Biochemist: A single tryptophan sits in the site this nanobody faces on the plasmid maintenance system killer protein from the Terrabacteria group.

The target reads: MAFERQAYKRLDILEAAPNKEALMQLPSNRFEALSGDRKGQYSIRINNKWRICFNWPDDSPTPFNIEIVDYH

The starting nanobody reads: QVQLVESGGGLVQAGDSLRLSCAASGRTSRLRIMAWFRQAPGKEREFVAAINLSGDSEYYADSVRGRFTISKDNAKNTVNLRMNSLKSEDTAIYYCAAGRALTRSPRLLSLLARYWGQGTQVTVSS

Predicted complex (target, then binder):
Amino acid sequence: MAFERQAYKRLDILEAAPNKEALMQLPSNRFEALSGDRKGQYSIRINNKWRICFNWPDDSPTPFNIEIVDYH
Amino acid sequence: QVQLVESGGGLVQAGDSLRLSCAASGRTSRLRIMAWFRQAPGKEREFVAAINLSGDSEYYADSVRGRFTISKDNAKNTVNLRMNSLKSEDTAIYYCAAGRALTRSPRLLSLLARYWGQGTQVTVSS
Repeated sequence: MAFERQAYKRLDILEAAPNKEALMQLPSNRFEALSGDRKGQYSIRINNKWRICFNWPDDSPTPFNIEIVDYH
Repeated sequence: QVQLVESGGGLVQAGDSLRLSCAASGRTSRLRIMAWFRQAPGKEREFVAAINLSGDSEYYADSVRGRFTISKDNAKNTVNLRMNSLKSEDTAIYYCAAGRALTRSPRLLSLLARYWGQGTQVTVSS
């Protein structure tokens, strides 16, 4: 219940954002640029365990490959 | 806002093949994953297969790997499940589900799938 609500709230925030800079401006997102095997991807926080990962290159109007992943 | 309608269920014999379809209509542009689950009488609903709608990634439960194939037709907003070499253990109601984010966890997918079809019965007789 709480996780479902948290996940949908964060998905709504991602899908409403006009660009990735808007995601950076909201501290609760804890926006990160990812490295290693996910280089070129970004993430925003759902809770202590889960994040939403996605691609959003500078020339894309919307994010894609939206995936919920374990933070650890 | 999204409706999912399954079709293609029926009564077949062990060893037969069957093809299920799931048509999505409504506000489908934010769907990222579609999946099949099944539930036999007296058992918990279990994951069968899922497909990434933006890519080609497919995921299968171990019990169906090699026998079932999930595929998509983005132009028609449909996902298909081709079921080969059917066994009596495959008897169940098959549900189509859809979600707004990818996940590699069947439990998480089941928890977060916002849209579900009404189900289609598959019965495999010996």

Numbering is sequential along each chain, with no antibody scheme. What surrounds that tryptophan?

Structural biologist: Target W50 lies on a strand, and the site also takes in helical residues from F3 to E15 and a loop-to-strand stretch from N65 to I68. Every structure and effect on binding here is a model's prediction, not a measurement. Each step alters the template, meaning the best design so far.

Biochemist: Binder L102, in CDR3, lies against target N65, I66 and E67, with backbone hydrogen bonds to I66 and I68. P106 has no steady contact. Does L102I+P106R leave binding intact?

Structural biologist: No, predicted binding is impaired, and the model cannot place the nanobody confidently. Either swap could be responsible.

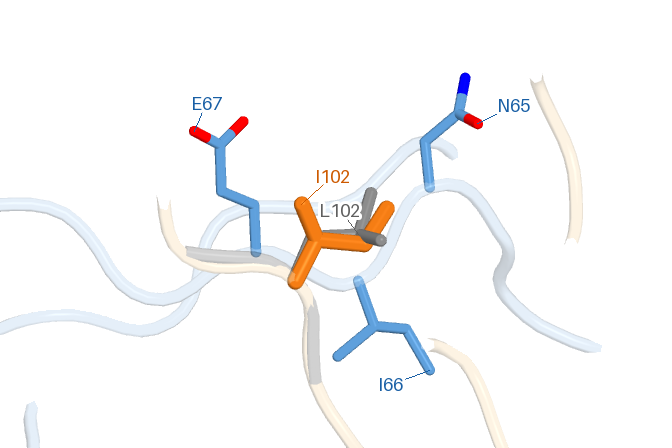
L102I beside target N65, I66 and E67, with the old side chain gray, the new one orange and target residues blue. Only one of the repeated predictions is pictured each time, with dashes for its possible hydrogen bonds; the text goes by what most predictions agree on, which may be fewer bonds.

Biochemist: Binder R32, in CDR1, grazes target P63 and I66. Does R32N raise binding?

Structural biologist: Predicted binding is about flat, so the template stays. The asparagine only brushes I66. Binder N52 and S54 gain contacts with the target loop while L108 and L111 lose some elsewhere, which may even out.

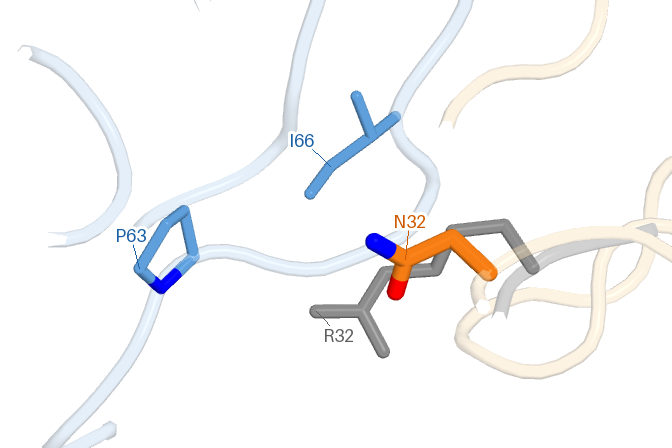
R32N near target P63 and I66.

Biochemist: Back to L102, along target N65 to E67. What happens to affinity with L102F?

Structural biologist: Predicted affinity rises, making this the template. F102 keeps the backbone bonds and rests against E67, although binder R104 loses its salt bridge to E67 and its proximity to the like-charged target R38. The ring may cover the strand's edge better.

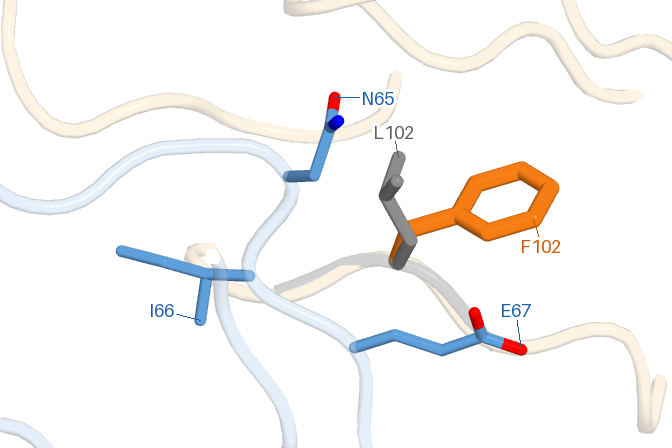
L102F beside target N65, I66 and E67.

Biochemist: Binder S54, in CDR2, skims target N65, and F102 lies on E67. Does binding survive S54T+F102L?

Structural biologist: It is predicted to weaken. T54 has no steady contact, while L102 keeps the backbone bonds and E67. Undoing the favorable phenylalanine is the likely cost, though threonine may contribute.

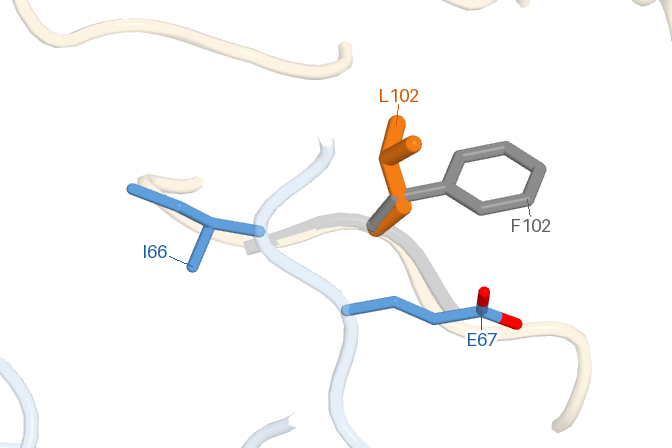
F102L beside target I66 and E67.

Biochemist: S54 skims N65, while binder L112, in CDR3, meets target F3, E4 and A7 and bonds to Y8 through its backbone. Is S54N+L112E a gain?

Structural biologist: No, computed binding drops sharply. N54 gains contact with target F64 and hydrogen bonds to N65, but E112 merely brushes Y8. I suspect the carboxylate suits neither the nonpolar patch nor the acidic E4, though the swaps are not separated.

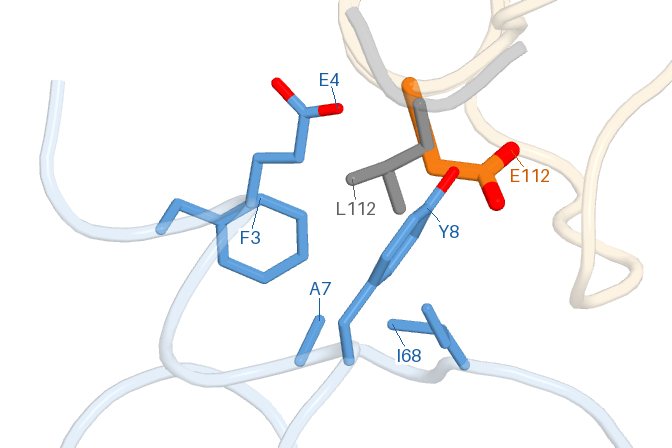
L112E among target F3, E4, A7, Y8 and I68.

Biochemist: Binder L108, also in CDR3, touches target F3, W50 and I68, and L112 sits on the helix. Where does affinity go with L108F+L112T?

Structural biologist: Far down, in the prediction. F108 additionally reaches target A7 and I46, but T112 gives up E4 and A7, and binder F102 loses its backbone bond to I66. The bigger ring may displace CDR3, or threonine may cover the helix too poorly.

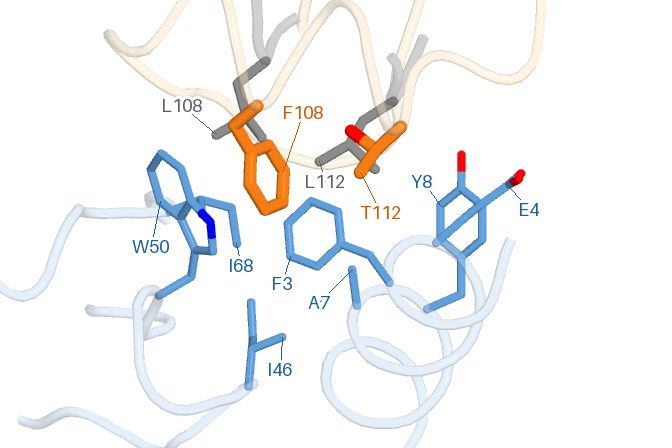
L108F+L112T among target F3, E4, A7, Y8, I46, W50 and I68.

Biochemist: Binder T103 only just reaches target I68. Is T103F tolerated?

Structural biologist: No, it impairs modelled binding. F103 settles against I68, but binder A101 trades target L11 for I66. Perhaps the bulky ring nudges its neighbors out of place.

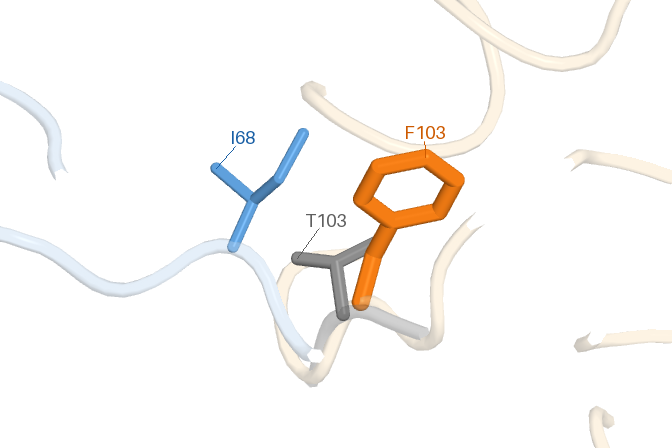
T103F beside target I68.

Biochemist: Binder G55, in CDR2, has no steady contact. Does G55S raise binding?

Structural biologist: It lowers it, by prediction. Serine grazes target N65 and binder R104 regains its E67 salt bridge, so the contacts don't explain the loss.

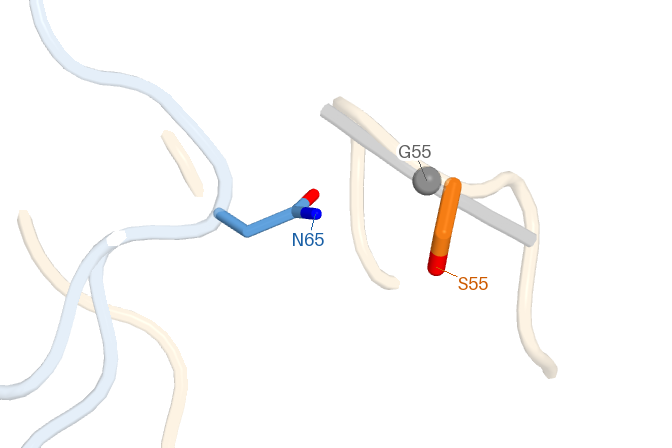
G55S near target N65.

Biochemist: F102 rests on target E67 and bonds to the I66 and I68 backbone. What does F102S do to affinity?

Structural biologist: Expected affinity falls steeply, and no reliable binding arrangement emerges. Serine could form the same backbone bonds, so a large side chain is probably needed to hold them in place.

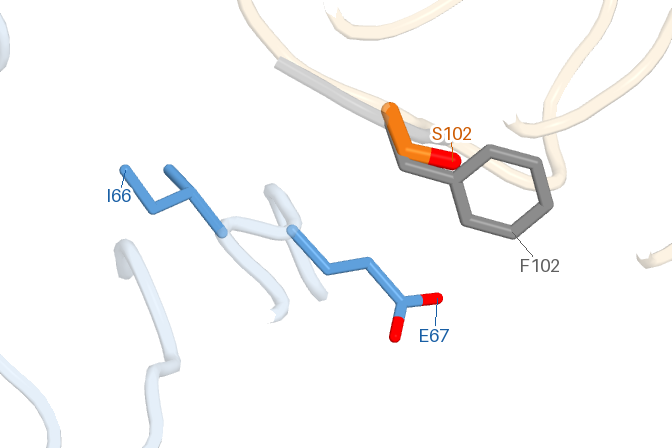
F102S beside target I66 and E67.

Biochemist: With F102 still on E67 and binder L111 just brushing target E4, does F102L+L111M preserve binding?

Structural biologist: No, predicted binding suffers. M111 only skims F3 and E4, while L102 recovers its original contacts. Binder R104 again bridges to E67 and nears target R38. The result fits a preference for phenylalanine at 102, with methionine's share unknown.

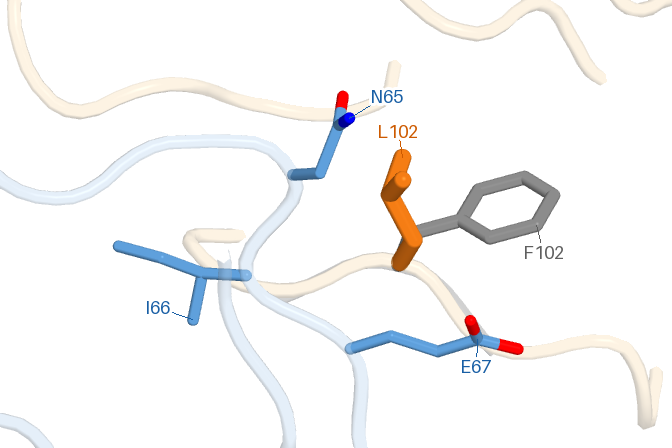
F102L beside target N65, I66 and E67.

Biochemist: Return to G55, which has no steady partner. Does G55Y strengthen binding?

Structural biologist: No, it greatly weakens it in the model, even though tyrosine lies against target N65 and hydrogen bonds to it. Those contacts don't account for the drop, but a large ring may strain CDR2.

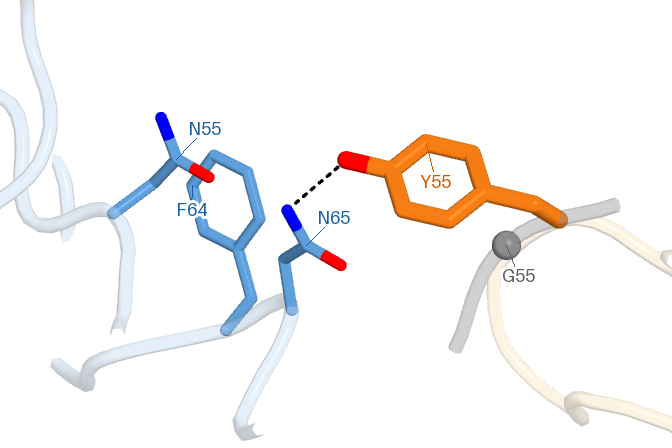
G55Y near target N55, F64 and N65.

Biochemist: T103 grazes target I68, and L111 grazes E4. How does affinity respond to T103V+L111G?

Structural biologist: Predicted affinity rises, and both swaps enter the template. V103 nestles against I68, which binder L108 gives up, and G111 lightly touches E4 and Y8. The R104 salt bridge returns. Replacing threonine's hydroxyl with a methyl plausibly suits I68 without adding bulk, but neither swap can take sole credit.

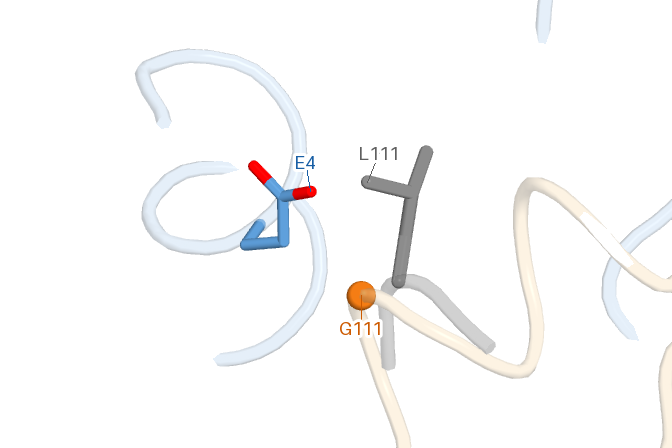
L111G near target E4.

Biochemist: F102 keeps its place along target I66 to I68, and P106 still has no steady contact. Does F102I+P106R leave binding intact?

Structural biologist: No, computed binding is badly impaired. I102 keeps E67 and the I68 bond but loses the I66 bond, and R106 finds no partner. Branching next to the backbone may disturb the pairing, or losing proline may loosen the loop.

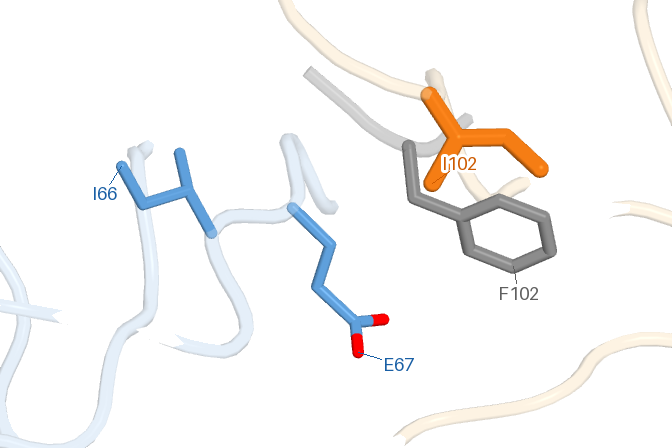
F102I beside target I66 and E67.

Biochemist: Binder R32 now lies against target I66, and G55 remains without a steady contact. Does R32N+G55S raise binding?

Structural biologist: It is predicted to, and both are carried forward. N32 touches I66 and hydrogen bonds to its backbone. S55 has no steady contact, but binder S54 now engages N65, and R100 bonds to the backbone of target L11, while the R104 bridge goes. Separately, on earlier templates, these swaps were neutral and harmful, so the gain seems to depend on their pairing or the changed background.

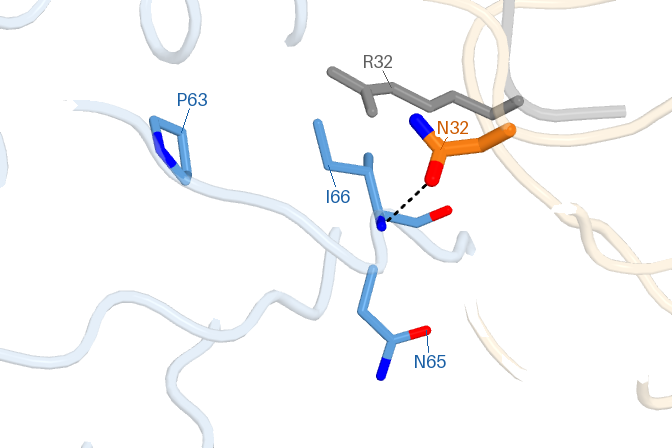
R32N near target P63, N65 and I66.

Biochemist: Binder A101 sits among target L11, I66 and I68. What happens to affinity with A101S?

Structural biologist: Modelled affinity falls a long way. Serine keeps L11 and I68 but loses I66, and new contacts from binder N52 and V103 don't compensate. A hydroxyl is probably costly to bury among those nonpolar side chains.

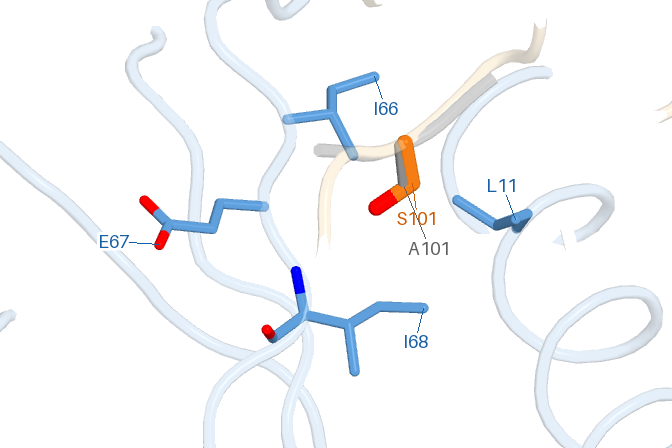
A101S among target L11, I66, E67 and I68.

Biochemist: F102 lies on target E67, and L112 now meets F3, E4 and Y8. Does binding withstand F102R+L112V?

Structural biologist: No, the predicted loss is large. R102 keeps the backbone bonds and adds an E67 salt bridge and a hydrogen bond to N65. But V112 touches only F3 and I68, and binder N32 and S54 lose contacts with the target loop. Reduced helix coverage or the missing ring could outweigh the new bonds.

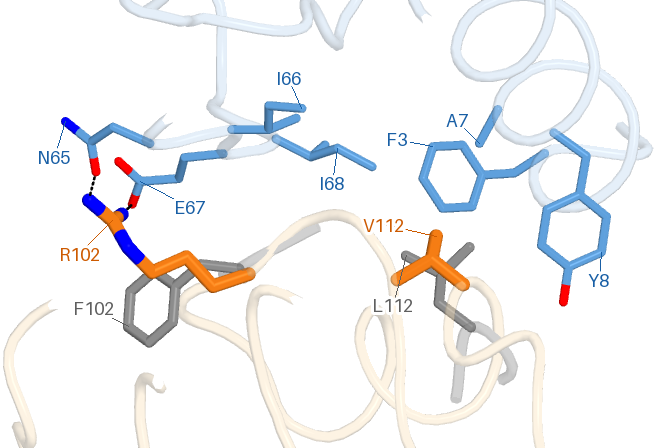
F102R+L112V among target F3, A7, Y8, N65, I66, E67 and I68.

Biochemist: Binder L108 rests against target F3 and W50. Does L108I improve binding?

Structural biologist: It does in the prediction, and it is kept. I108 touches the same aromatics, binder L112 gains target A7, and R100 loses its bond to L11. The different branching may seat this part of CDR3 better.

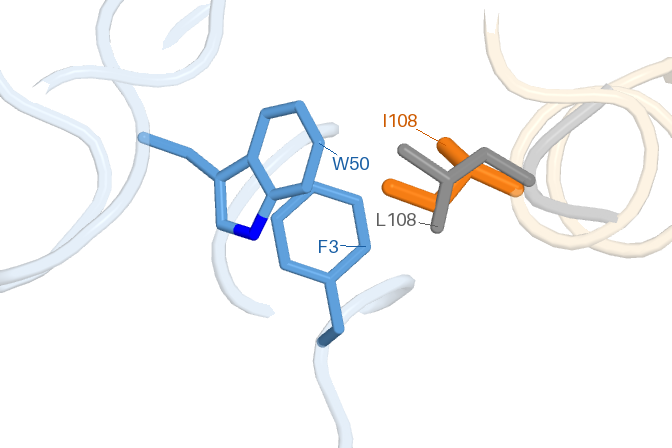
L108I beside target F3 and W50.

Biochemist: Which design comes out best overall?

Structural biologist: That last template, carrying R32N+G55S+L102F+T103V+L108I+L111G. It is predicted to bind far better than the start, with a confidently modelled interface.

Its sequence is: QVQLVESGGGLVQAGDSLRLSCAASGRTSRLNIMAWFRQAPGKEREFVAAINLSSDSEYYADSVRGRFTISKDNAKNTVNLRMNSLKSEDTAIYYCAAGRAFVRSPRILSGLARYWGQGTQVTVSS

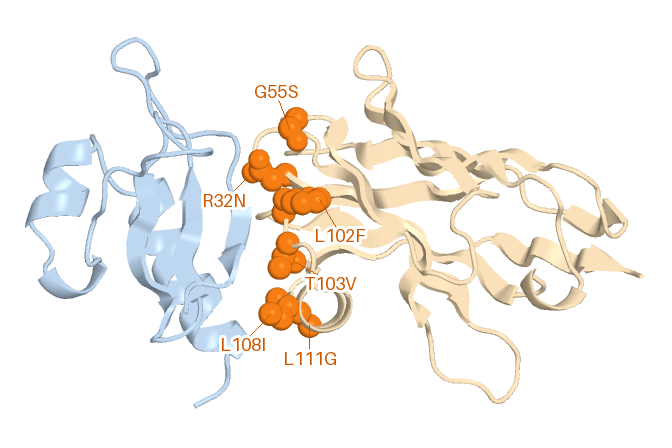
The final complex, with the target pale blue, the binder pale orange and the side chains that differ from the start as orange spheres.

Biochemist: So what does this target want from a binder?

Structural biologist: The predictions favor a CDR3 that pairs its backbone with target I66 and I68, with phenylalanine at binder 102 over E67. Around it they favor nonpolar side chains of the right size: alanine at 101 against L11, I66 and I68, valine at 103 against I68, isoleucine at 108 against F3 and W50, and leucine at 112 along the helix. Binder R30 and R100 pair with the acidic E15, R100 also with D12, and R114 rests on Y8, though none of these arginines was varied. Asparagine at 32, serine at 55 and glycine at 111 helped only in combinations.

The predictions disfavor serine at 101 or 102 and bulky rings at 55 or 103. Every design that replaced L112 also fared much worse, though always with a second swap. Extra hydrogen bonds or salt bridges did not make up for disturbing the nonpolar contacts.